# Minibinder mutations against an Escherichia coli group II intron reverse transcriptase/maturase

The binder covers a largely helical surface of the Escherichia coli group II intron reverse transcriptase/maturase, where aliphatic and aromatic side chains lie among charged ones and beside a short loop. The starting design has 86 residues and approaches this surface with two helices and nearby loops.

Target sequence: QNLSEAEIVLTFNAEMRGLANYYSLALDMKYKLSKLYFIWQISLFKTLANKRRSSVNKVAKSLRQNNGDLAITVQAKNGSREIEVFKLKHV

Starting binder sequence: MRRRRRFRLTSADRKLQRMVLRLHRRVLRRLRRQWRRMSKARVIQILRMQRRVLRSFDFRGKEDEAEELIDEVEDLLEEVEEDEDD

Co-folded model of the target and the binder:
């Protein structure tokens, strides 16, 4: 029994949101925050790829929405819903 | 306590660990130089957030470095909170 993909994405989102909030308060570290966000995305994709027994490329493609945002689809009792991957403002 | 959100660290996770530590040290150095010229409330808010992030982030393999940095953050936070500068 593993963490669900929903739990993984929500946990990753909380970590990145905390980092982003910290840096928005802490001084203009915008360039370094963007680089951090990129590596964070790769870590998320690798984690999901391991769970799915898939590749990073396939995971990234499957999460990409038509508008360029990233989300996973989770099946609930009353149909599917999306959990968005945290999006860095001003990226 | 460390979060149990993943089963195994990847190479990207180790790079994240290094980047997070480096960035927090940079912010801490800036705060040490210039916190007296900033709003005390804002400095306290930044330091508390820094501590929270460092405590929650998964630093497996770098626990000593992370703890040392947390101690440094707490030291400055105490110094700032105790300052009644006239």
């Amino acid at each position: 029994q593993n963490l669900s993909e929903a739990e993984i994405v929500l946990t990753f989102n909380a970590e990145m949101r905390g980092l982003a909030n910290y840096y928005s308060l802490a001084l203009d570290m915008k360039y370094k925050l963007s680089k951090l966000y990129f590596i964070w995305q790769i870590s998320l994709f690798k984690t999901l790829a391991n769970k799915r027994r898939s590749s990073v490329n396939k995971v990234a493609k499957s999460l990409r929405q038509n508008n360029g945002d990233l989300a996973i689809t989770v099946q609930a009792k009353n149909g599917s819903r999306e959990i968005e991957v945290f999006k860095l403002k001003h990226v | 306590m460390r979060r149990r959100r993943r089963f195994r660290l990847t190479s990207a996770d180790r790079k994240l660990q290094r980047m997070v530590l480096r960035l927090h040290r940079r912010v801490l150095r800036r705060l040490r130089r210039q916190w007296r010229r900033m709003s005390k409330a804002r400095v306290i808010q930044i330091l508390r957030m820094q501590r929270r992030v460092l405590r929650s982030f998964d630093f497996r393999g770098k626990e000593d470095e992370a703890e040392e940095l947390i101690d440094e953050v707490e030291d400055l936070l105490e110094e700032v909170e105790e300052d009644e500068d006239d």

All structures and effects described here are computational predictions for the interface, not measurements. Each mutant changes one binder residue and is compared with the running best, initially the starting design.

## 1. Leu16Gln

Against the target, Leu16Gln makes for a worse predicted binder. Leu16, in the first helix, rests against the target's Leu36, Ile39 and Trp40, whereas the mutant cannot be placed reliably. A polar amide probably suits this hydrophobic patch poorly. Leucine stays.

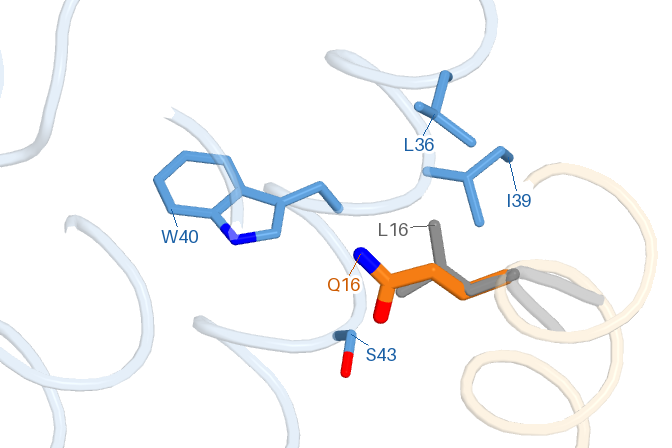
Leu16Gln laid onto the earlier pose near target Leu36, Ile39, Trp40 and Ser43, with the old side chain gray, the new one orange and target residues blue. Here and below, any dashes link polar atoms that lie close in one sampled model; the discussion ignores those that don't recur across predictions.

## 2. Leu23Asp

If we introduce Leu23Asp, we see much tighter predicted binding. Leucine in this first-helix position contacts the target's Tyr23 and Lys32. Aspartate hydrogen-bonds to that tyrosine, lies against it and target Met29, and forms a salt bridge with the lysine. The carboxylate appears to satisfy polar groups that leucine can only cover. Binder Leu31 and Met38 also gain contact with target Leu27. This mutant becomes the running best.

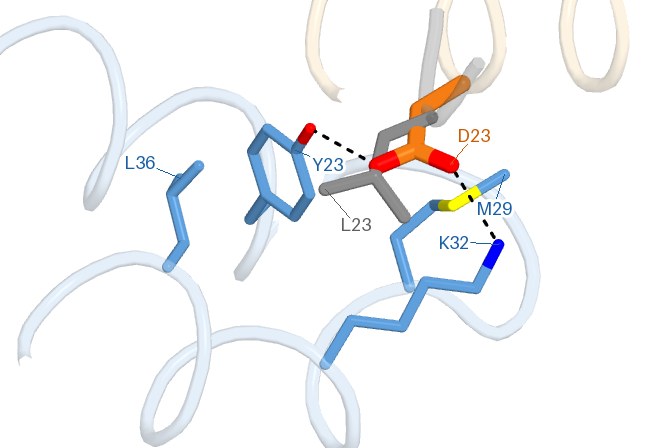
Leu23Asp with target Tyr23, Met29, Lys32 and Leu36.

## 3. Arg30Leu

Arg30Leu seems to hurt predicted binding severely. Arg30, further along the first helix, lies against target Leu27 and forms a salt bridge with target Asp28. Leucine cannot supply that charge, which may be why no dependable pose emerges. The mutation is dropped.

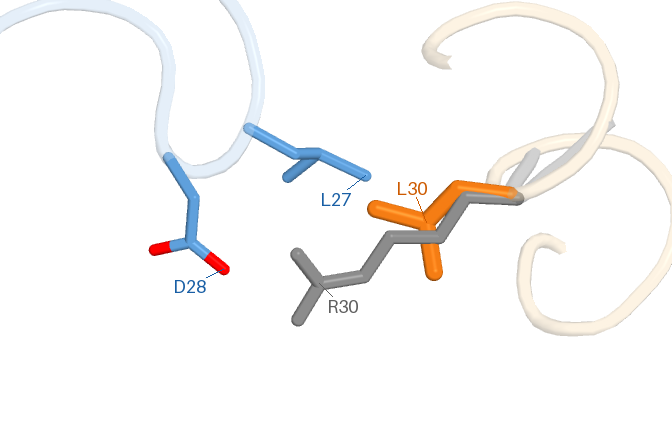
Arg30Leu laid onto the earlier pose, with target Leu27 and Asp28.

## 4. Arg30Ile

Predicted affinity following Arg30Ile turns out far lower. Isoleucine keeps neither of arginine's contacts, the binder shifts, and its Val27 leaves target Ala26. Both hydrophobic replacements suggest that arginine's reach and charge suit this loop, so Arg30 is retained.

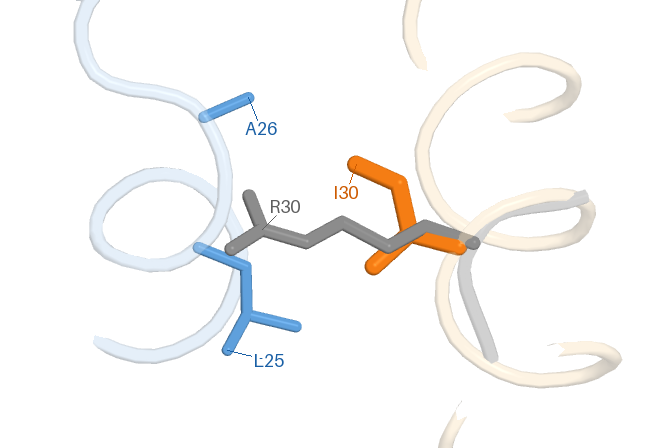
Arg30Ile near target Leu25 and Ala26, with the old binder laid onto the new pose.

## 5. Gln50Ser

Gln50Ser makes for a better predicted binder. Glutamine, in the second helix, both touches and hydrogen-bonds to target Tyr22, while serine keeps only the touch. The contacts do not explain the gain, although a smaller neutral residue may fit more easily beside the ring. The running best now carries Asp23 and Ser50.

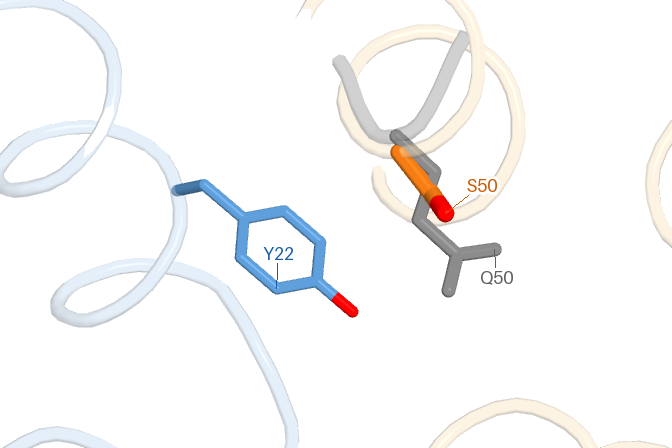
Gln50Ser with target Tyr22.

## 6. Leu31Val

With Leu31Val, we see looser predicted binding. Leu31, in the first helix, packs against target Leu27, which the shorter valine only grazes, so reach probably matters. The salt bridge from binder Arg5 to target Glu15 also disappears, as does contact between binder Met19 and target Ile39. Leucine is kept.

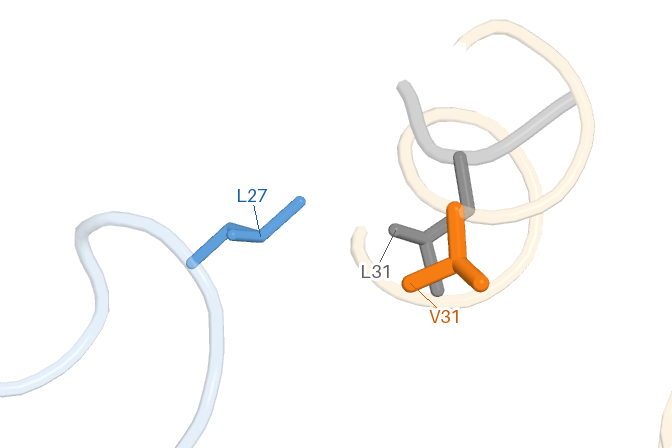
Leu31Val with target Leu27.

## 7. Arg42Phe

Arg42Phe appears to do major harm to predicted binding. Arg42, in the second helix, only brushes the target's Leu25 and Leu27, yet the phenylalanine mutant has no reliable placement. Such light contacts do not account for the effect. The mutation is discarded.

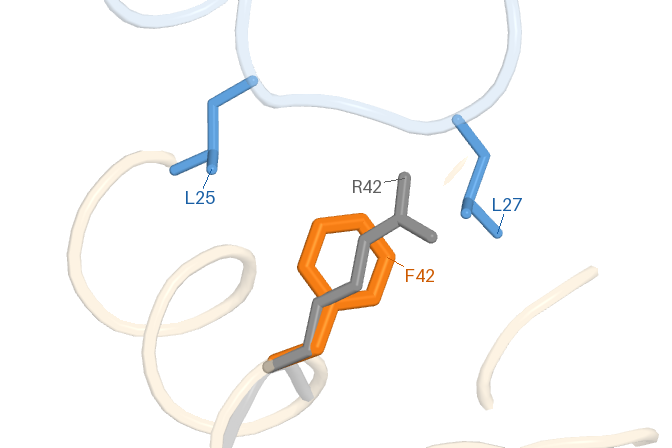
Arg42Phe laid onto the earlier pose, with target Leu25 and Leu27.

## 8. Arg42Ala

Computed affinity after Arg42Ala is much lower. Alanine makes no lasting target contact and the pose moves, separating binder Met38 from target Leu27 and binder Met49 from target Leu25. Since large and small nonpolar replacements both fare badly, arginine may help position this part of the binder. It stays.

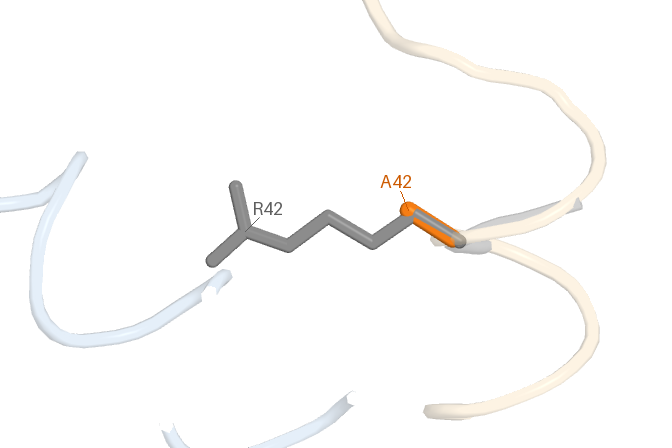
Arg42Ala, with the old binder laid onto the new pose and no target residue close enough to draw.

## 9. Arg6Ala

Against the target, Arg6Ala makes for an essentially unchanged binder in the prediction. Arg6, in the N-terminal loop, scarcely reaches target Gln1. Alanine contacts target Leu3 instead, and binder Phe57 gains contact with target Glu15. With no net benefit, the mutation is not adopted.

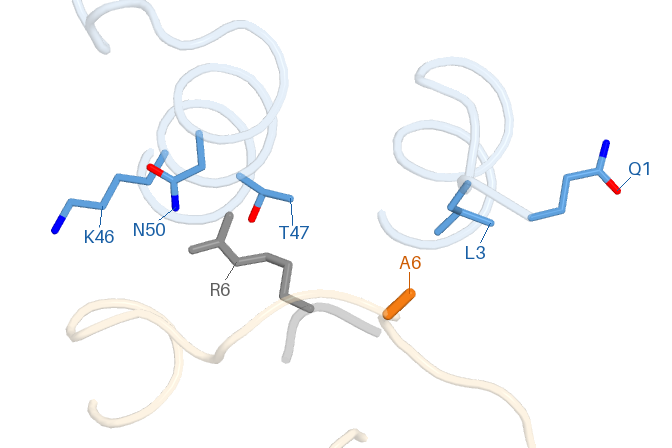
Arg6Ala with target Gln1, Leu3, Lys46, Thr47 and Asn50.

## 10. Arg6Lys

If we introduce Arg6Lys, predicted binding holds steady. Lysine preserves the charge and replaces the faint contact with target Gln1 with a hydrogen bond between backbones, which needs no particular side chain. Binder Phe57 meets target Glu15, while binder Met38 loses target Leu27. The running best is unchanged.

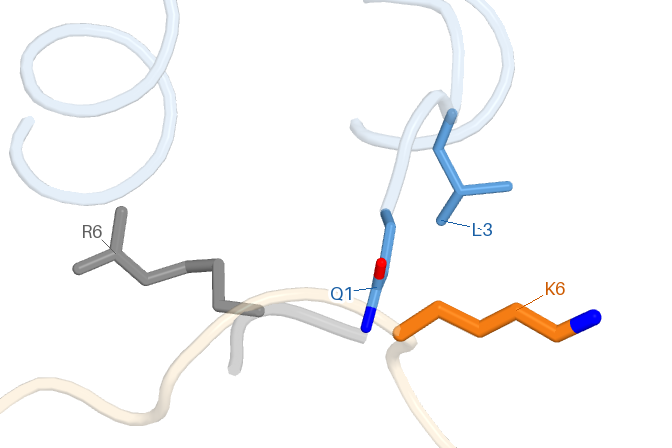
Arg6Lys near target Gln1 and Leu3, with the old binder laid onto the new pose.

## 11. Val20Thr

Val20Thr seems to hurt predicted binding badly. Val20, in the first helix, sits against target Leu19, whereas threonine holds no consistent contact. The pose shifts: binder Met49 reaches target Gly18, but binder Arg5 loses target Glu15, and binder Thr10 and Ser11 lose target Lys46. The two side chains are similar in shape, so the hydroxyl is the likely problem. Valine remains.

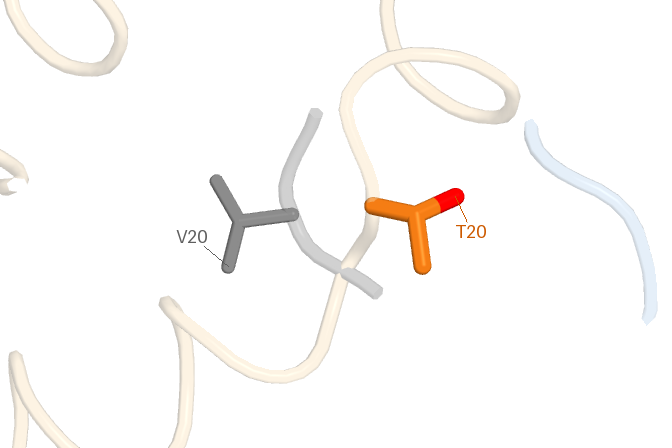
Val20Thr, with the old binder laid onto the new pose and no target residue close enough to draw.

## 12. Asp23Ala

Predicted affinity following Asp23Ala turns out lower. Alanine still touches target Tyr23 but gives up the hydrogen bond to it, the contact with target Met29 and the salt bridge with target Lys32. Binder Arg6 replaces Arg5 as the partner of target Glu15, and new contacts with the target's Phe12 and Gly18 do not compensate. The carboxylate evidently contributes, and Asp23 is kept.

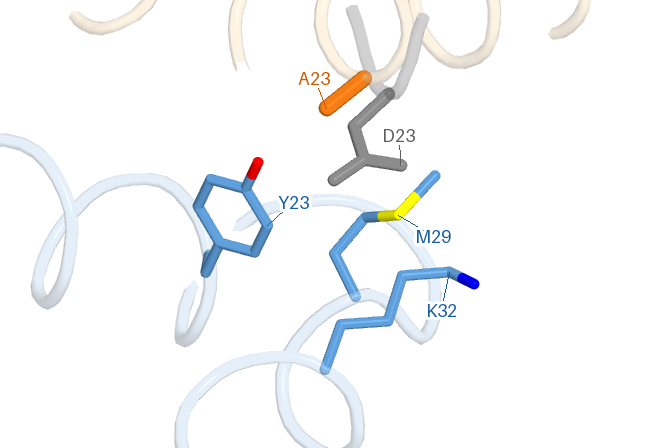
Asp23Ala with target Tyr23, Met29 and Lys32.

## 13. Ser50Asp

Ser50Asp makes for a far worse predicted binder. Serine lies against target Tyr22, but the aspartate mutant yields no trustworthy pose. Neutral glutamine and serine are both accommodated here, so a negative charge beside the ring is the probable cause. Ser50 stays.

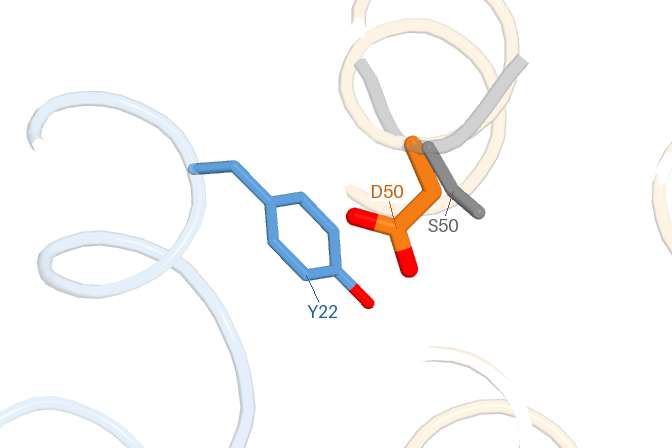
Ser50Asp laid onto the earlier pose, with target Tyr22.

## 14. Ser11His

With Ser11His, modelled binding is about the same. Ser11, at the start of the first helix, hydrogen-bonds to target Lys46, while histidine finds no stable partner. Binder Phe57 and Asp58 gain contacts with target Glu15, and binder Met49 loses target Leu25. The serine's hydrogen bond seems dispensable or offset, and the mutation is not carried forward.

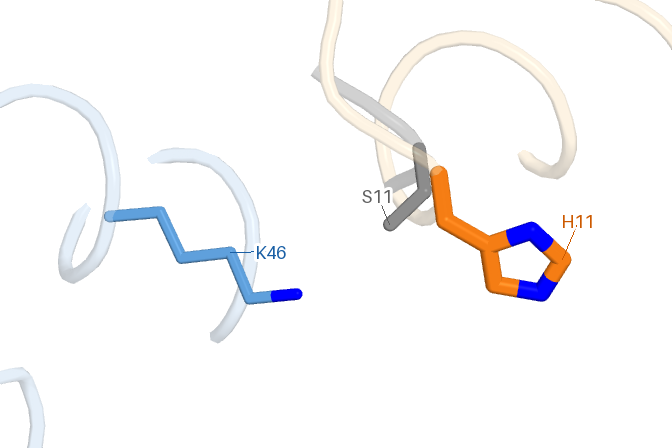
Ser11His with target Lys46.

## 15. Arg6Leu

Arg6Leu seems not to matter for predicted binding. Like alanine, leucine trades the marginal contact with target Gln1 for one with target Leu3. Binder Phe57 again reaches target Glu15, and binder Met49 leaves target Leu25. This loop position appears indifferent to side-chain chemistry, and arginine is left in place.

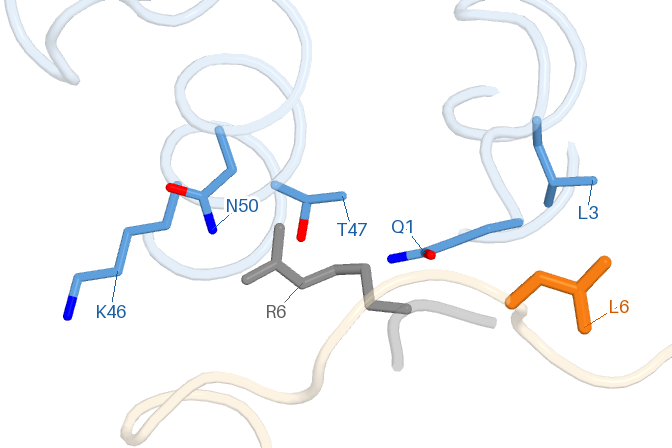
Arg6Leu with target Gln1, Leu3, Lys46, Thr47 and Asn50.

## 16. Asp13Ala

Computed affinity after Asp13Ala is higher. Asp13, early in the first helix, hydrogen-bonds to target Ser43. Alanine hardly touches that serine, and binder Thr10 takes over the bond. At target Glu15, the salt bridge from binder Arg5 gives way to packing by binder Phe57 and a backbone hydrogen bond from binder Asp58. Alanine may help by sparing the cost of stripping water from a carboxylate while the serine keeps a partner. Ala13 joins Asp23 and Ser50 in the running best.

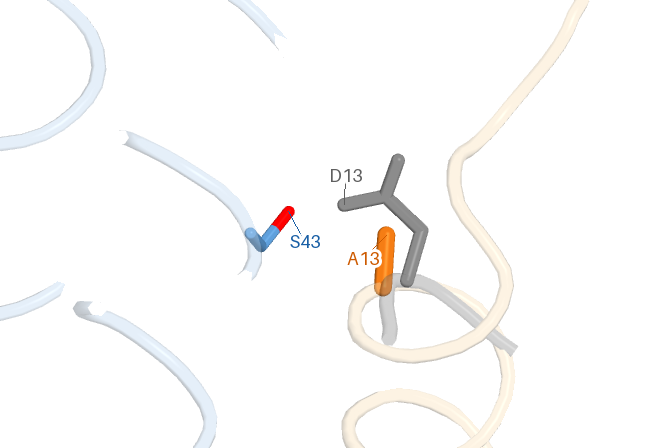
Asp13Ala with target Ser43.

## 17. Asp23Leu

Against the target, Asp23Leu makes for a much worse predicted binder. The restored leucine touches target Tyr23 but loses aspartate's hydrogen bond, its salt bridge with target Lys32 and its contact with target Met29. Binder Thr10 also releases target Ser43, and binder Ile46 leaves target Ala26 and Leu27, despite new contacts elsewhere with target Tyr22 and Leu25. This again points to the value of the carboxylate, which is retained.

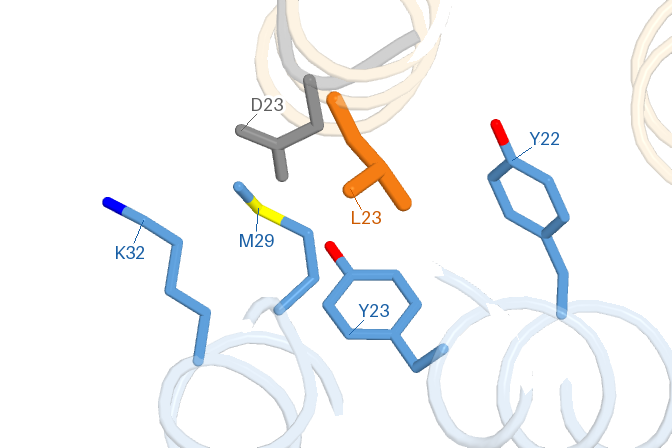
Asp23Leu with target Tyr22, Tyr23, Met29 and Lys32.

## 18. Leu16Trp

If we introduce Leu16Trp, we see far looser predicted binding. Tryptophan keeps leucine's contacts with the target's Leu36, Ile39 and Trp40 and adds its Leu19. Binder Arg42 gains a hydrogen bond to the backbone of target Leu25, but the bonds to target Ser43 and Glu15 are lost, along with binder Ile46's contact with target Leu27. The bulky ring probably disturbs the wider fit. Together with the glutamine result, this suggests a site for a medium-sized hydrophobe, and Leu16 stays.

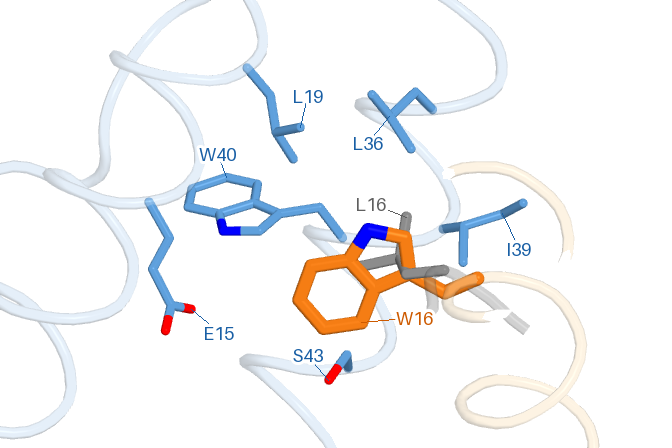
Leu16Trp with target Glu15, Leu19, Leu36, Ile39, Trp40 and Ser43.

## 19. His24Phe

His24Phe seems to make little difference to predicted binding. Both residues lie against target Tyr22 from the first helix, suggesting that either ring serves. Binder Arg42 gains a hydrogen bond to the backbone of target Leu25 without net benefit, and histidine is kept.

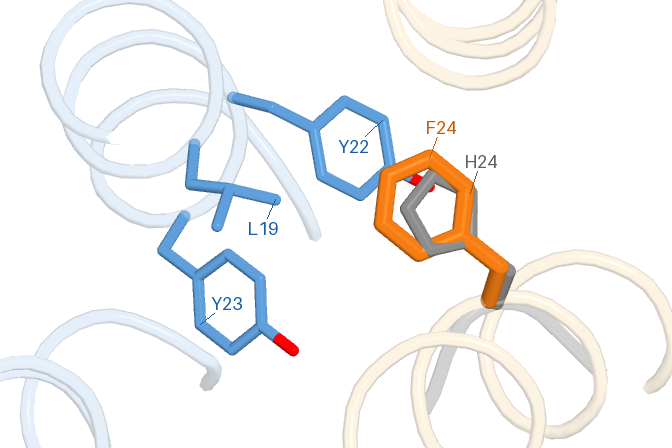
His24Phe with target Leu19, Tyr22 and Tyr23.

## Overall best design

The best design carries Leu23Asp, Gln50Ser and Asp13Ala. It is predicted to bind far better than the starting design, and its interface is modelled with confidence.

Final binder sequence: MRRRRRFRLTSAARKLQRMVLRDHRRVLRRLRRQWRRMSKARVIQILRMSRRVLRSFDFRGKEDEAEELIDEVEDLLEEVEEDEDD

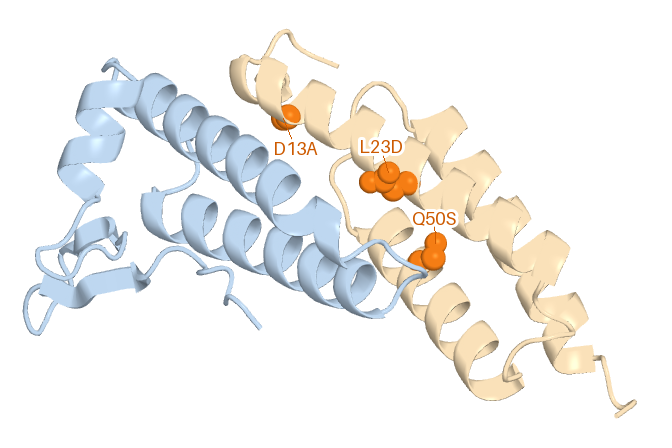
The final complex, with the target pale blue, the binder pale orange and side chains that differ from the start as orange spheres.

## What the target wants from a binder

The predictions favor a hydrophobic center on the binder's first helix, with Leu16 against the target's Leu36, Ile39 and Trp40, and Val20 against its Leu19. Next to these, aspartate at binder position 23 pairs with the target's Tyr23 and Lys32 and provides the largest predicted gain.

At the target loop around Leu27, they favor leucine over valine at binder position 31 and arginine at positions 30 and 42, although the final model shows neither Arg30's salt bridge nor a firm contact for Arg42. Small neutral residues are preferred at binder position 50, beside target Tyr22, and at position 13, near target Ser43. Binder positions 6, 11 and 24 tolerate the replacements tried.

The predictions argue against polarity at binder positions 16 and 20, excess bulk at 16, negative charge at 50, and nonpolar replacements at 23, 30 and 42.